# Side-chain substitutions in a nanobody designed against a DUF2007 protein

The target is a DUF2007 domain-containing protein from Gammaproteobacteria, possibly just one domain of it: MKPVYHPQNTIEAHLIRGMLAQQGIECVIQGEYLQGGLGELPMAGTLAVLVSENTFDSAREIIASYEQSLLA

The starting nanobody, numbered sequentially along the chain rather than by an antibody scheme, is: QVQLQESGGGLVQPGGSLRLSCAASGSTFIPDFMGWYRQVPGKERELVATITSGGTTYFADSARGRFTISRGNAKNTVYLQMNNLKPEDTAVYYCWSWSARYSPGFTWGQGTQVTVSS

The predicted pose of the binder on its target:
Amino acid sequence: MKPVYHPQNTIEAHLIRGMLAQQGIECVIQGEYLQGGLGELPMAGTLAVLVSENTFDSAREIIASYEQSLLA
Amino acid sequence: QVQLQESGGGLVQPGGSLRLSCAASGSTFIPDFMGWYRQVPGKERELVATITSGGTTYFADSARGRFTISRGNAKNTVYLQMNNLKPEDTAVYYCWSWSARYSPGFTWGQGTQVTVSS
């Protein structure tokens, strides 16, 4: 499993998961439940979307398209 | 190409309610996801709510319990019901949609202003 994106919050994490799932790419959201008390921000920096190494490049294409739409 | 048209914004007193609507046109398909962002000048955009074609919803912590999102299953339309509005909800609200059928699959509306006057 390899991190492909670091969402700012859980709503973005689930959006990314849904977009990947529509393309047949399974992923895991790391950090969703156990936001540890490190005391250092940002809390969003502890979330990660992980995909298999086999699907990483495909997942990055989808996420890059999403990131481009945010700049508009 | 899909176009999104927001409506329902305006000025409201604290504690009041508004319902935003977003209609998709220019396509016969149902988007896989639709939802709302908001942006306060000088701040980053914030995802507020998301709804899937299957009806699953997600909310930002700031919106949970006060906002609901729904859509007409036979229509490319999404509604954001905002209750108990607070001055910090003041922002431009953007509708968005996403479909796996297109590349790029993301589409944005032009935004509608919501102002909660203290």

All structures and binding changes here are computed by a model that judges predicted interfaces, and none is measured.

1. Does Asp32Asn, in the binder's CDR1 loop, affect how it binds the target? It doesn't appear to: predicted binding is about the same as for the parent sequence, meaning the best design so far, here the starting nanobody. The substitution trades a negative carboxylate for a neutral amide of similar size. The model cannot place either version on the target with confidence, so there are no contacts to compare, and Asp32 stays.

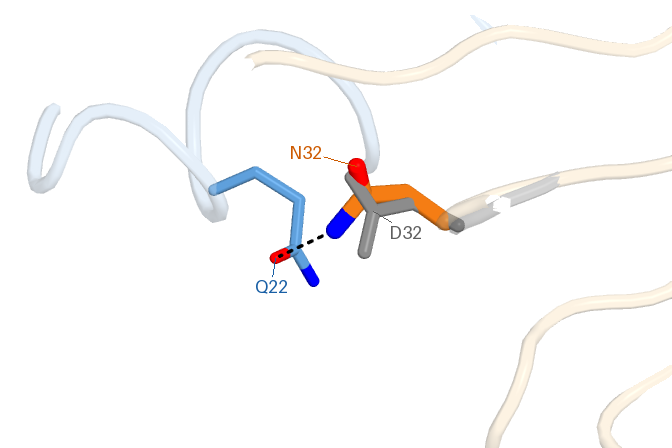
Asp32Asn near the target's Gln22, with the old side chain in gray, the new one in orange and target residues in blue. Each close-up shows one of several predicted models, with close polar atoms joined by dashes; some don't hold up in repeat predictions, and the text doesn't count them.

2. Would Trp96Gln, in CDR3, be preferred over the parent sequence for engaging the target? No, the parent is predicted to bind better. A broad aromatic ring gives way to a smaller, flexible, polar side chain. The loss of nonpolar surface may be the cost, but neither design has a dependable pose against which to check that idea. Trp96 is kept.

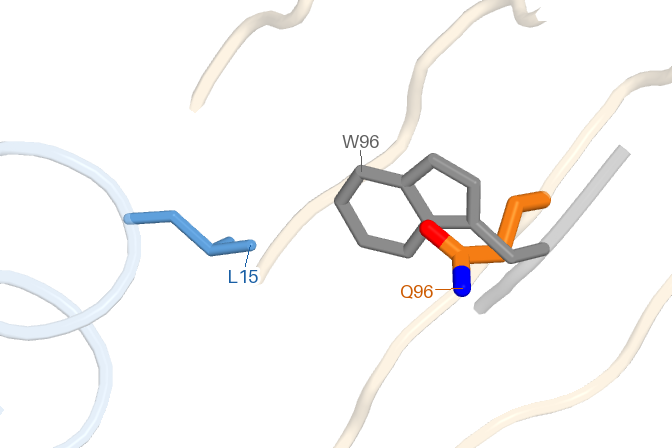
Trp96Gln on the binder, shown with the target's Leu15.

3. Does the Thr50Ser variant, altered in CDR2, bind more tightly or more loosely than the parent sequence? More loosely, according to the prediction. Serine keeps threonine's hydroxyl but lacks its methyl group, which suggests that the methyl helps with packing or with the local shape of the binder. Placement is uncertain both before and after, so no contact explains the result. Thr50 remains.

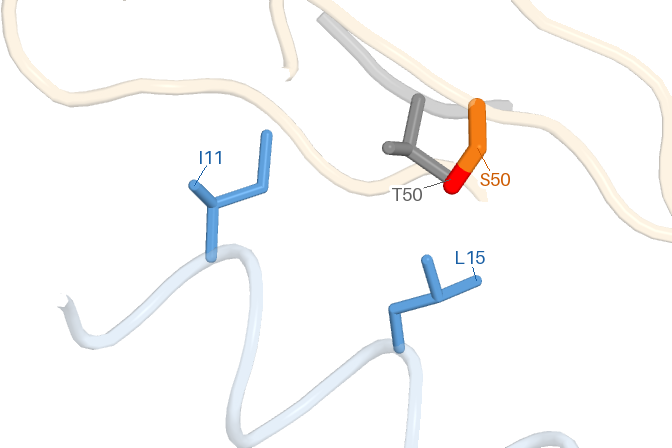
Thr50Ser alongside Ile11 and Leu15 of the target.

4. Is complex formation favored or disfavored by Phe33Glu in CDR1? Neither; the computed outcome is roughly unchanged. Replacing an aromatic ring with a charged side chain is a drastic chemical change, yet the binder has no settled position with either. A tie between two such uncertain designs says little about what the site needs. The parent sequence keeps Phe33.

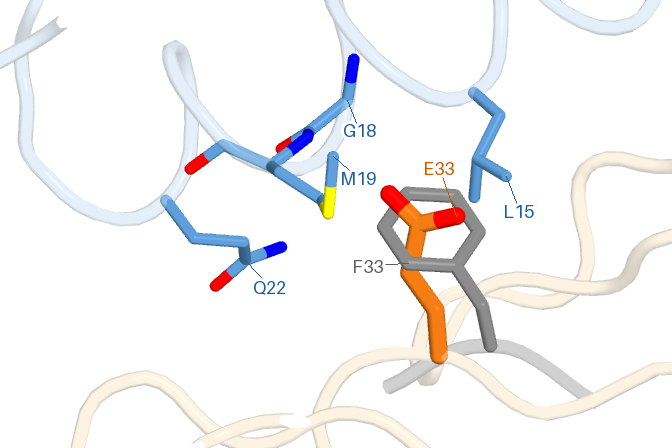
Phe33Glu with the target's Leu15, Gly18, Met19 and Gln22.

5. Does Trp98Leu, in CDR3, make a difference to binding? It seems to: predicted binding weakens. Leucine is still hydrophobic, but it is smaller and lacks tryptophan's flat ring and NH group. Any of those features could matter, and with no trustworthy arrangement of either complex, contacts cannot tell us which. Trp98 is retained.

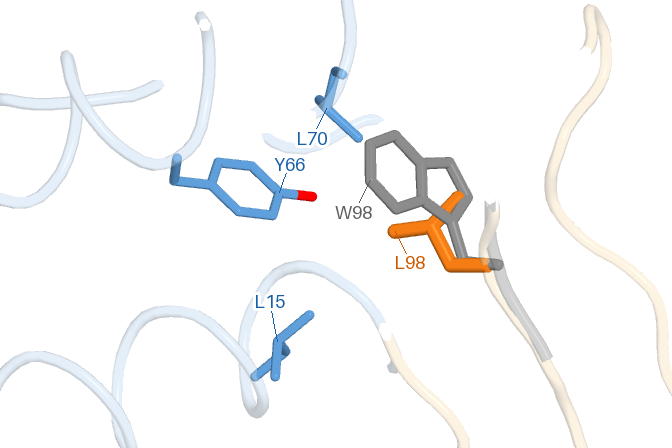
Trp98Leu, with the old binder laid onto the new pose, and the target's Leu15, Tyr66 and Leu70.

6. Would the CDR1 variant Phe33Ile be preferred over the parent sequence? Yes, it is predicted to bind better. With phenylalanine the model finds no convincing pose, whereas with isoleucine it finds one in which Ile33 rests against Leu15, Gly18 and Met19 on a target helix. Glycine has no side chain, so Gly18 leaves a shallow hollow beside the two hydrophobic residues. A compact, branched hydrocarbon plausibly fits there better than a rigid ring, and suits the nonpolar surroundings better than glutamate. This design becomes the parent sequence.

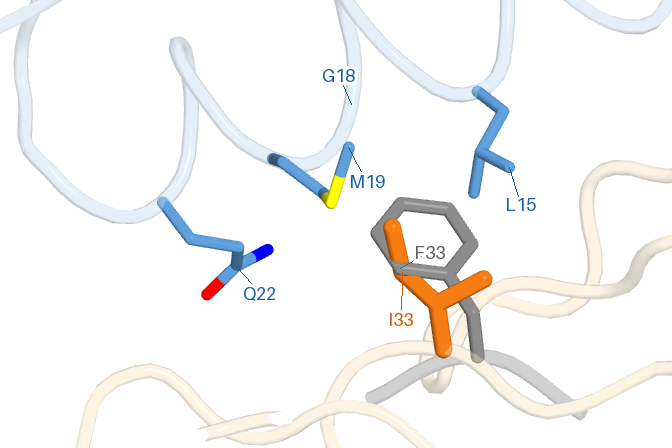
Phe33Ile next to target residues Leu15, Gly18, Met19 and Gln22.

7. Does Ile33Val, at the same CDR1 position, make the binder hold the target more tightly or more loosely? Much more loosely, the model predicts. Ile33 lies against the target's Leu15, Gly18 and Met19, but with valine the binder can no longer be placed reliably. Valine has the same branching and just one carbon fewer, so it may fall short of filling the hollow. Taken with phenylalanine and glutamate, this suggests that size and shape matter as well as hydrophobicity. Ile33 stays.

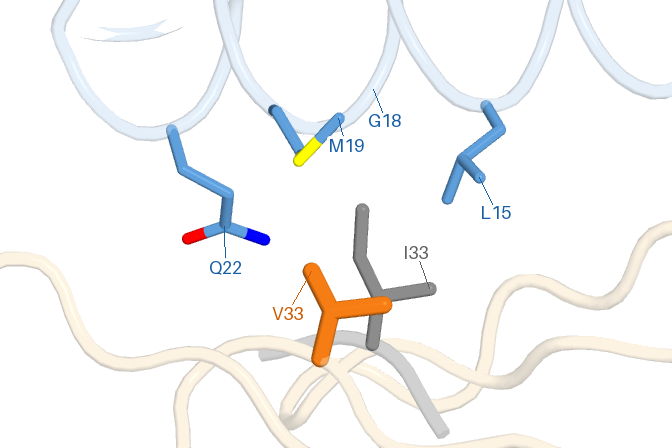
Ile33Val and the target's Leu15, Gly18, Met19 and Gln22.

8. Is the complex favored or disfavored by Gly105Asp in CDR3? Strongly disfavored, in the prediction. The binder's Gly105 only grazes Ser65, in a second helical stretch of the target, and the aspartate variant has no well-defined pose. Such a light contact does not by itself explain so large a drop. There may be no room for a charged side chain, or the loop may need a backbone shape that glycine adopts most easily. Gly105 is kept.

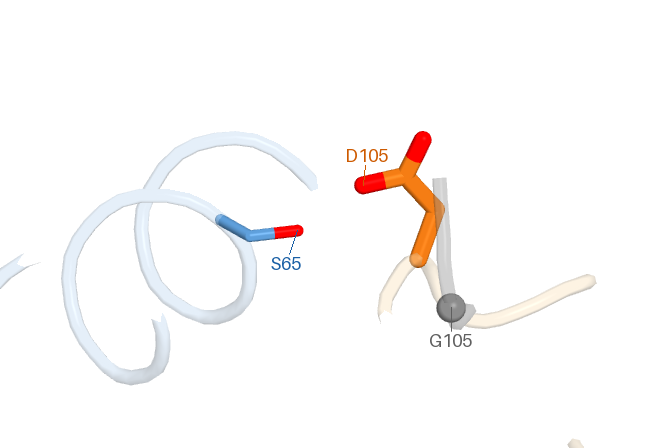
Gly105Asp near the target's Ser65, with the variant laid onto the earlier design's pose.

9. Does Asp32Phe, in CDR1, change how the binder engages the target? It seems to: predicted binding falls sharply. In the parent sequence, Asp32 sits against the target's Gln22, and with phenylalanine the model loses its confidence in the pose. Glutamine's polar amide is a natural neighbor for a small polar residue, while a bulky ring may crowd it and offers no comparable polar interaction. Asp32 remains.

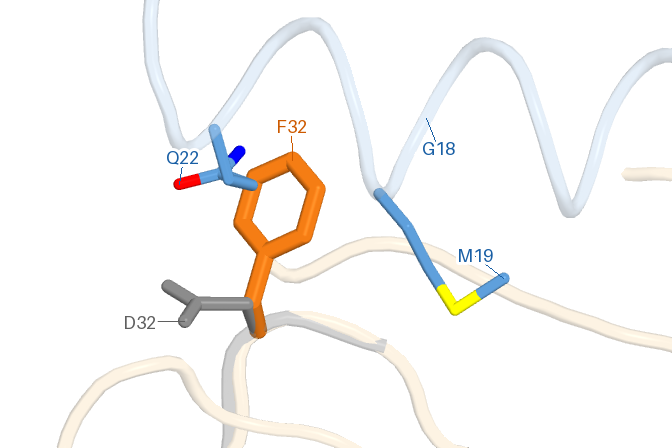
Asp32Phe overlaid on the earlier design's pose, with the target's Gly18, Met19 and Gln22.

10. Would Asp32Arg be preferred over the parent sequence? No, the parent is expected to bind far better. Aspartate's contact with the target's Gln22 gives way to an uncertain placement of the whole binder. Arginine can form hydrogen bonds, so polarity alone is apparently not enough. It shares greater bulk with phenylalanine, which points to size as a problem, although the reversed charge could contribute. The earlier tie with similarly sized asparagine fits this reading, but it is weak evidence because neither of those designs had a clear pose. Asp32 is kept again.

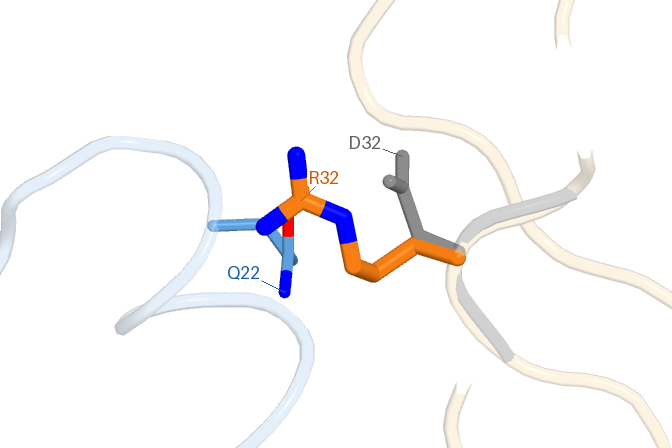
Asp32Arg beside the target's Gln22, with the variant superposed on the earlier design's pose.

11. Does the CDR3 variant Phe106Gly bind more tightly or more loosely than the parent sequence? Far more loosely, by the model's estimate. The ring of Phe106 touches the target's Met19, Tyr66 and Ser69, reaching both helical stretches. Glycine removes the side chain entirely, and no credible pose remains. The likely costs are lost hydrophobic packing and a floppier loop, since position 105 is already glycine. The substitution is not carried forward.

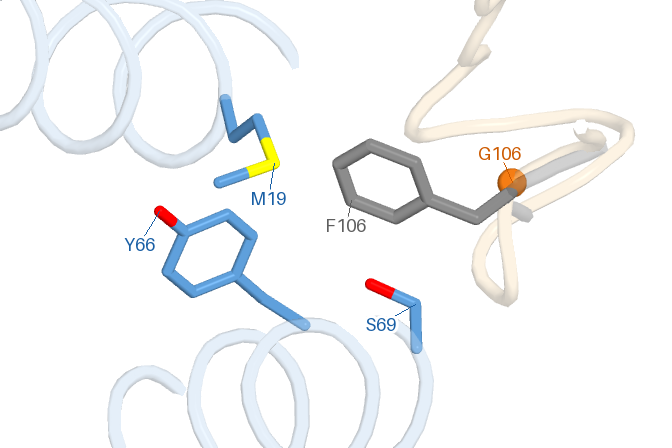
Phe106Gly laid onto the earlier design's pose, with Met19, Tyr66 and Ser69 of the target.

12. Does Gly105Glu, in CDR3, favor or disfavor complex formation? It is predicted to disfavor it heavily. Glycine brushes the target's Ser65, while the glutamate variant has no position the model trusts. Glutamate carries its charge farther from the backbone than aspartate does, yet the outcome is alike. Both are acidic, so these designs cannot separate a dislike of negative charge from a need for glycine's small size or flexibility. Gly105 stays.

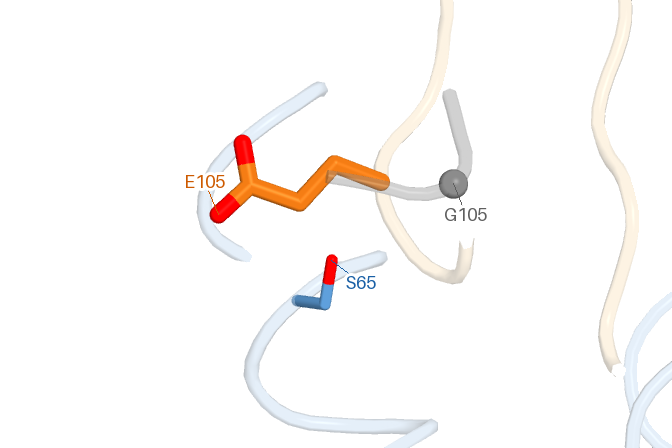
Glutamate replacing the binder's Gly105 near the target's Ser65, superposed on the earlier design's pose.

13. Does Trp98Leu affect binding now that the parent sequence carries Ile33? It seems to: computed binding becomes much weaker. This time there are contacts to interpret, because Trp98 in CDR3 lies against the target's Met19 and Gln22. With leucine, the pose becomes uncertain. A broad indole ring can cover both methionine's flexible side chain and the neighboring glutamine, and leucine probably cannot span that surface. Trp98 is retained, as it was in the starting background.

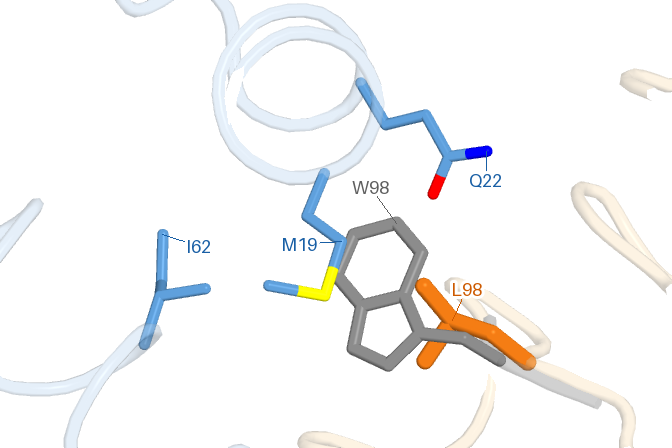
Trp98Leu shown with the target's Met19, Gln22 and Ile62.

14. Would Phe106Leu, in CDR3, be preferred over the parent sequence? Yes, the model expects it to bind better. Phenylalanine touches the target's Met19, Tyr66 and Ser69. Leucine gives up Met19, keeps the packing against Tyr66 and makes a backbone hydrogen bond to Ser69. Nearby, the binder's Pro104 gains a backbone hydrogen bond to the target's Ser65. The smaller side chain may let the loop settle against the helix while still supplying the hydrophobic packing that glycine could not. Leu106 joins Ile33 in the parent sequence.

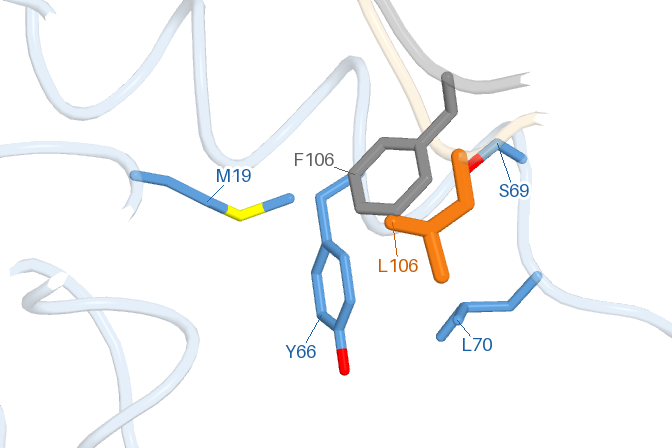
Phe106Leu among the target's Met19, Tyr66, Ser69 and Leu70.

15. Does the Thr52Ile variant, changed in CDR2, bind more tightly or more loosely than the parent sequence? More tightly, in the prediction. Thr52 has no consistent contact with the target, whereas Ile52 packs against Leu15 and Gly18, on the patch that Ile33 already occupies. Isoleucine keeps threonine's branching but replaces the hydroxyl with a longer nonpolar arm, which probably covers more of this surface. The binder's Asp32 and Ser53 also gain hydrogen bonds to the target's Gln22, suggesting that CDR1 and CDR2 both seat better. Ile52 is carried forward.

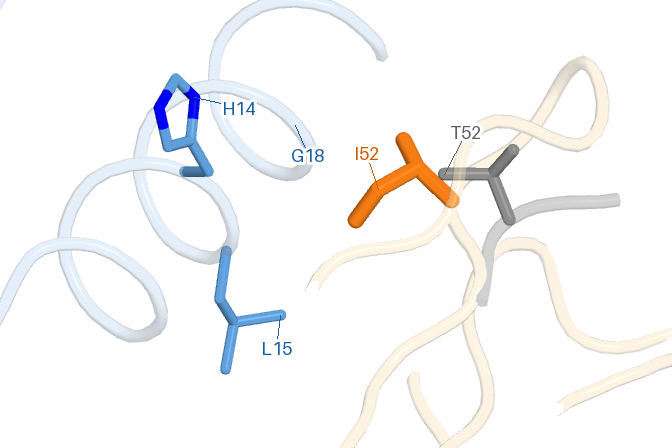
Thr52Ile with His14, Leu15 and Gly18 of the target.

16. Is complex formation favored or disfavored by Asp32Phe, with Ile52 and Leu106 now in place? Strongly disfavored, the model predicts. In this parent sequence, Asp32 both packs against the target's Gln22 and hydrogen-bonds to it. Phenylalanine's side chain cannot make that bond, and the variant again lacks a reliable pose. It also fared badly before the bond appeared, so bulk is probably part of the cost. Asp32 stays.

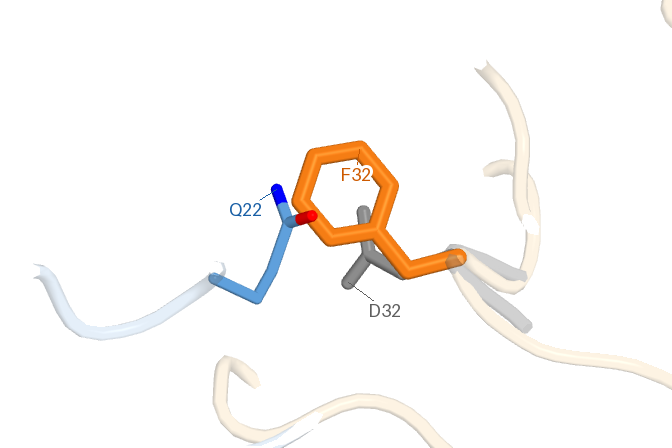
Asp32Phe and the target's Gln22, with the variant placed on the earlier design's pose.

The best design overall is Phe33Ile/Thr52Ile/Phe106Leu. It is predicted to bind far better than the starting nanobody, although confidence in its interface is only moderate. Its sequence is: QVQLQESGGGLVQPGGSLRLSCAASGSTFIPDIMGWYRQVPGKERELVATIISGGTTYFADSARGRFTISRGNAKNTVYLQMNNLKPEDTAVYYCWSWSARYSPGLTWGQGTQVTVSS

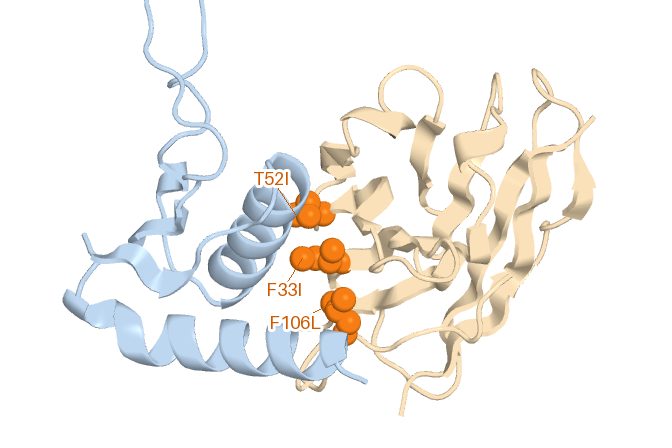
The whole final complex, with the target in pale blue, the binder in pale orange and the side chains that differ from the start as orange spheres.

The predictions favor a binder that covers two helical stretches of this target with closely fitted hydrophobic side chains. On the first, the patch around Leu15, Gly18 and Met19 favors isoleucine at binder positions 33 and 52, with Trp96 on Leu15 and the broad Trp98 across Met19 and Gln22. The target's Gln22 suits small polar partners, supplied by Asp32 and Ser53. At the ends of this stretch, the binder's Leu47, Thr50 and Tyr58 meet Ile11, and its Ala100 meets Gln22 and Gln23.

On the second stretch, the predictions favor leucine at binder position 106 against the target's Tyr66, with backbone hydrogen bonds from CDR3 to Ser65 and Ser69. The nanobody framework contributes too: Tyr37 hydrogen-bonds to Tyr66, Trp108 hydrogen-bonds to the backbone of Ser69, and both pack against Leu70, though neither was varied.

On the binder, the predictions argue against bulky residues at 32, acidic replacements for Gly105, and trimming Thr50, Trp96 or Trp98. They also caution against treating hydrophobic residues as interchangeable. Position 33 prefers isoleucine to both the larger phenylalanine and the smaller valine, and position 106 favors leucine over both a full ring and no side chain at all.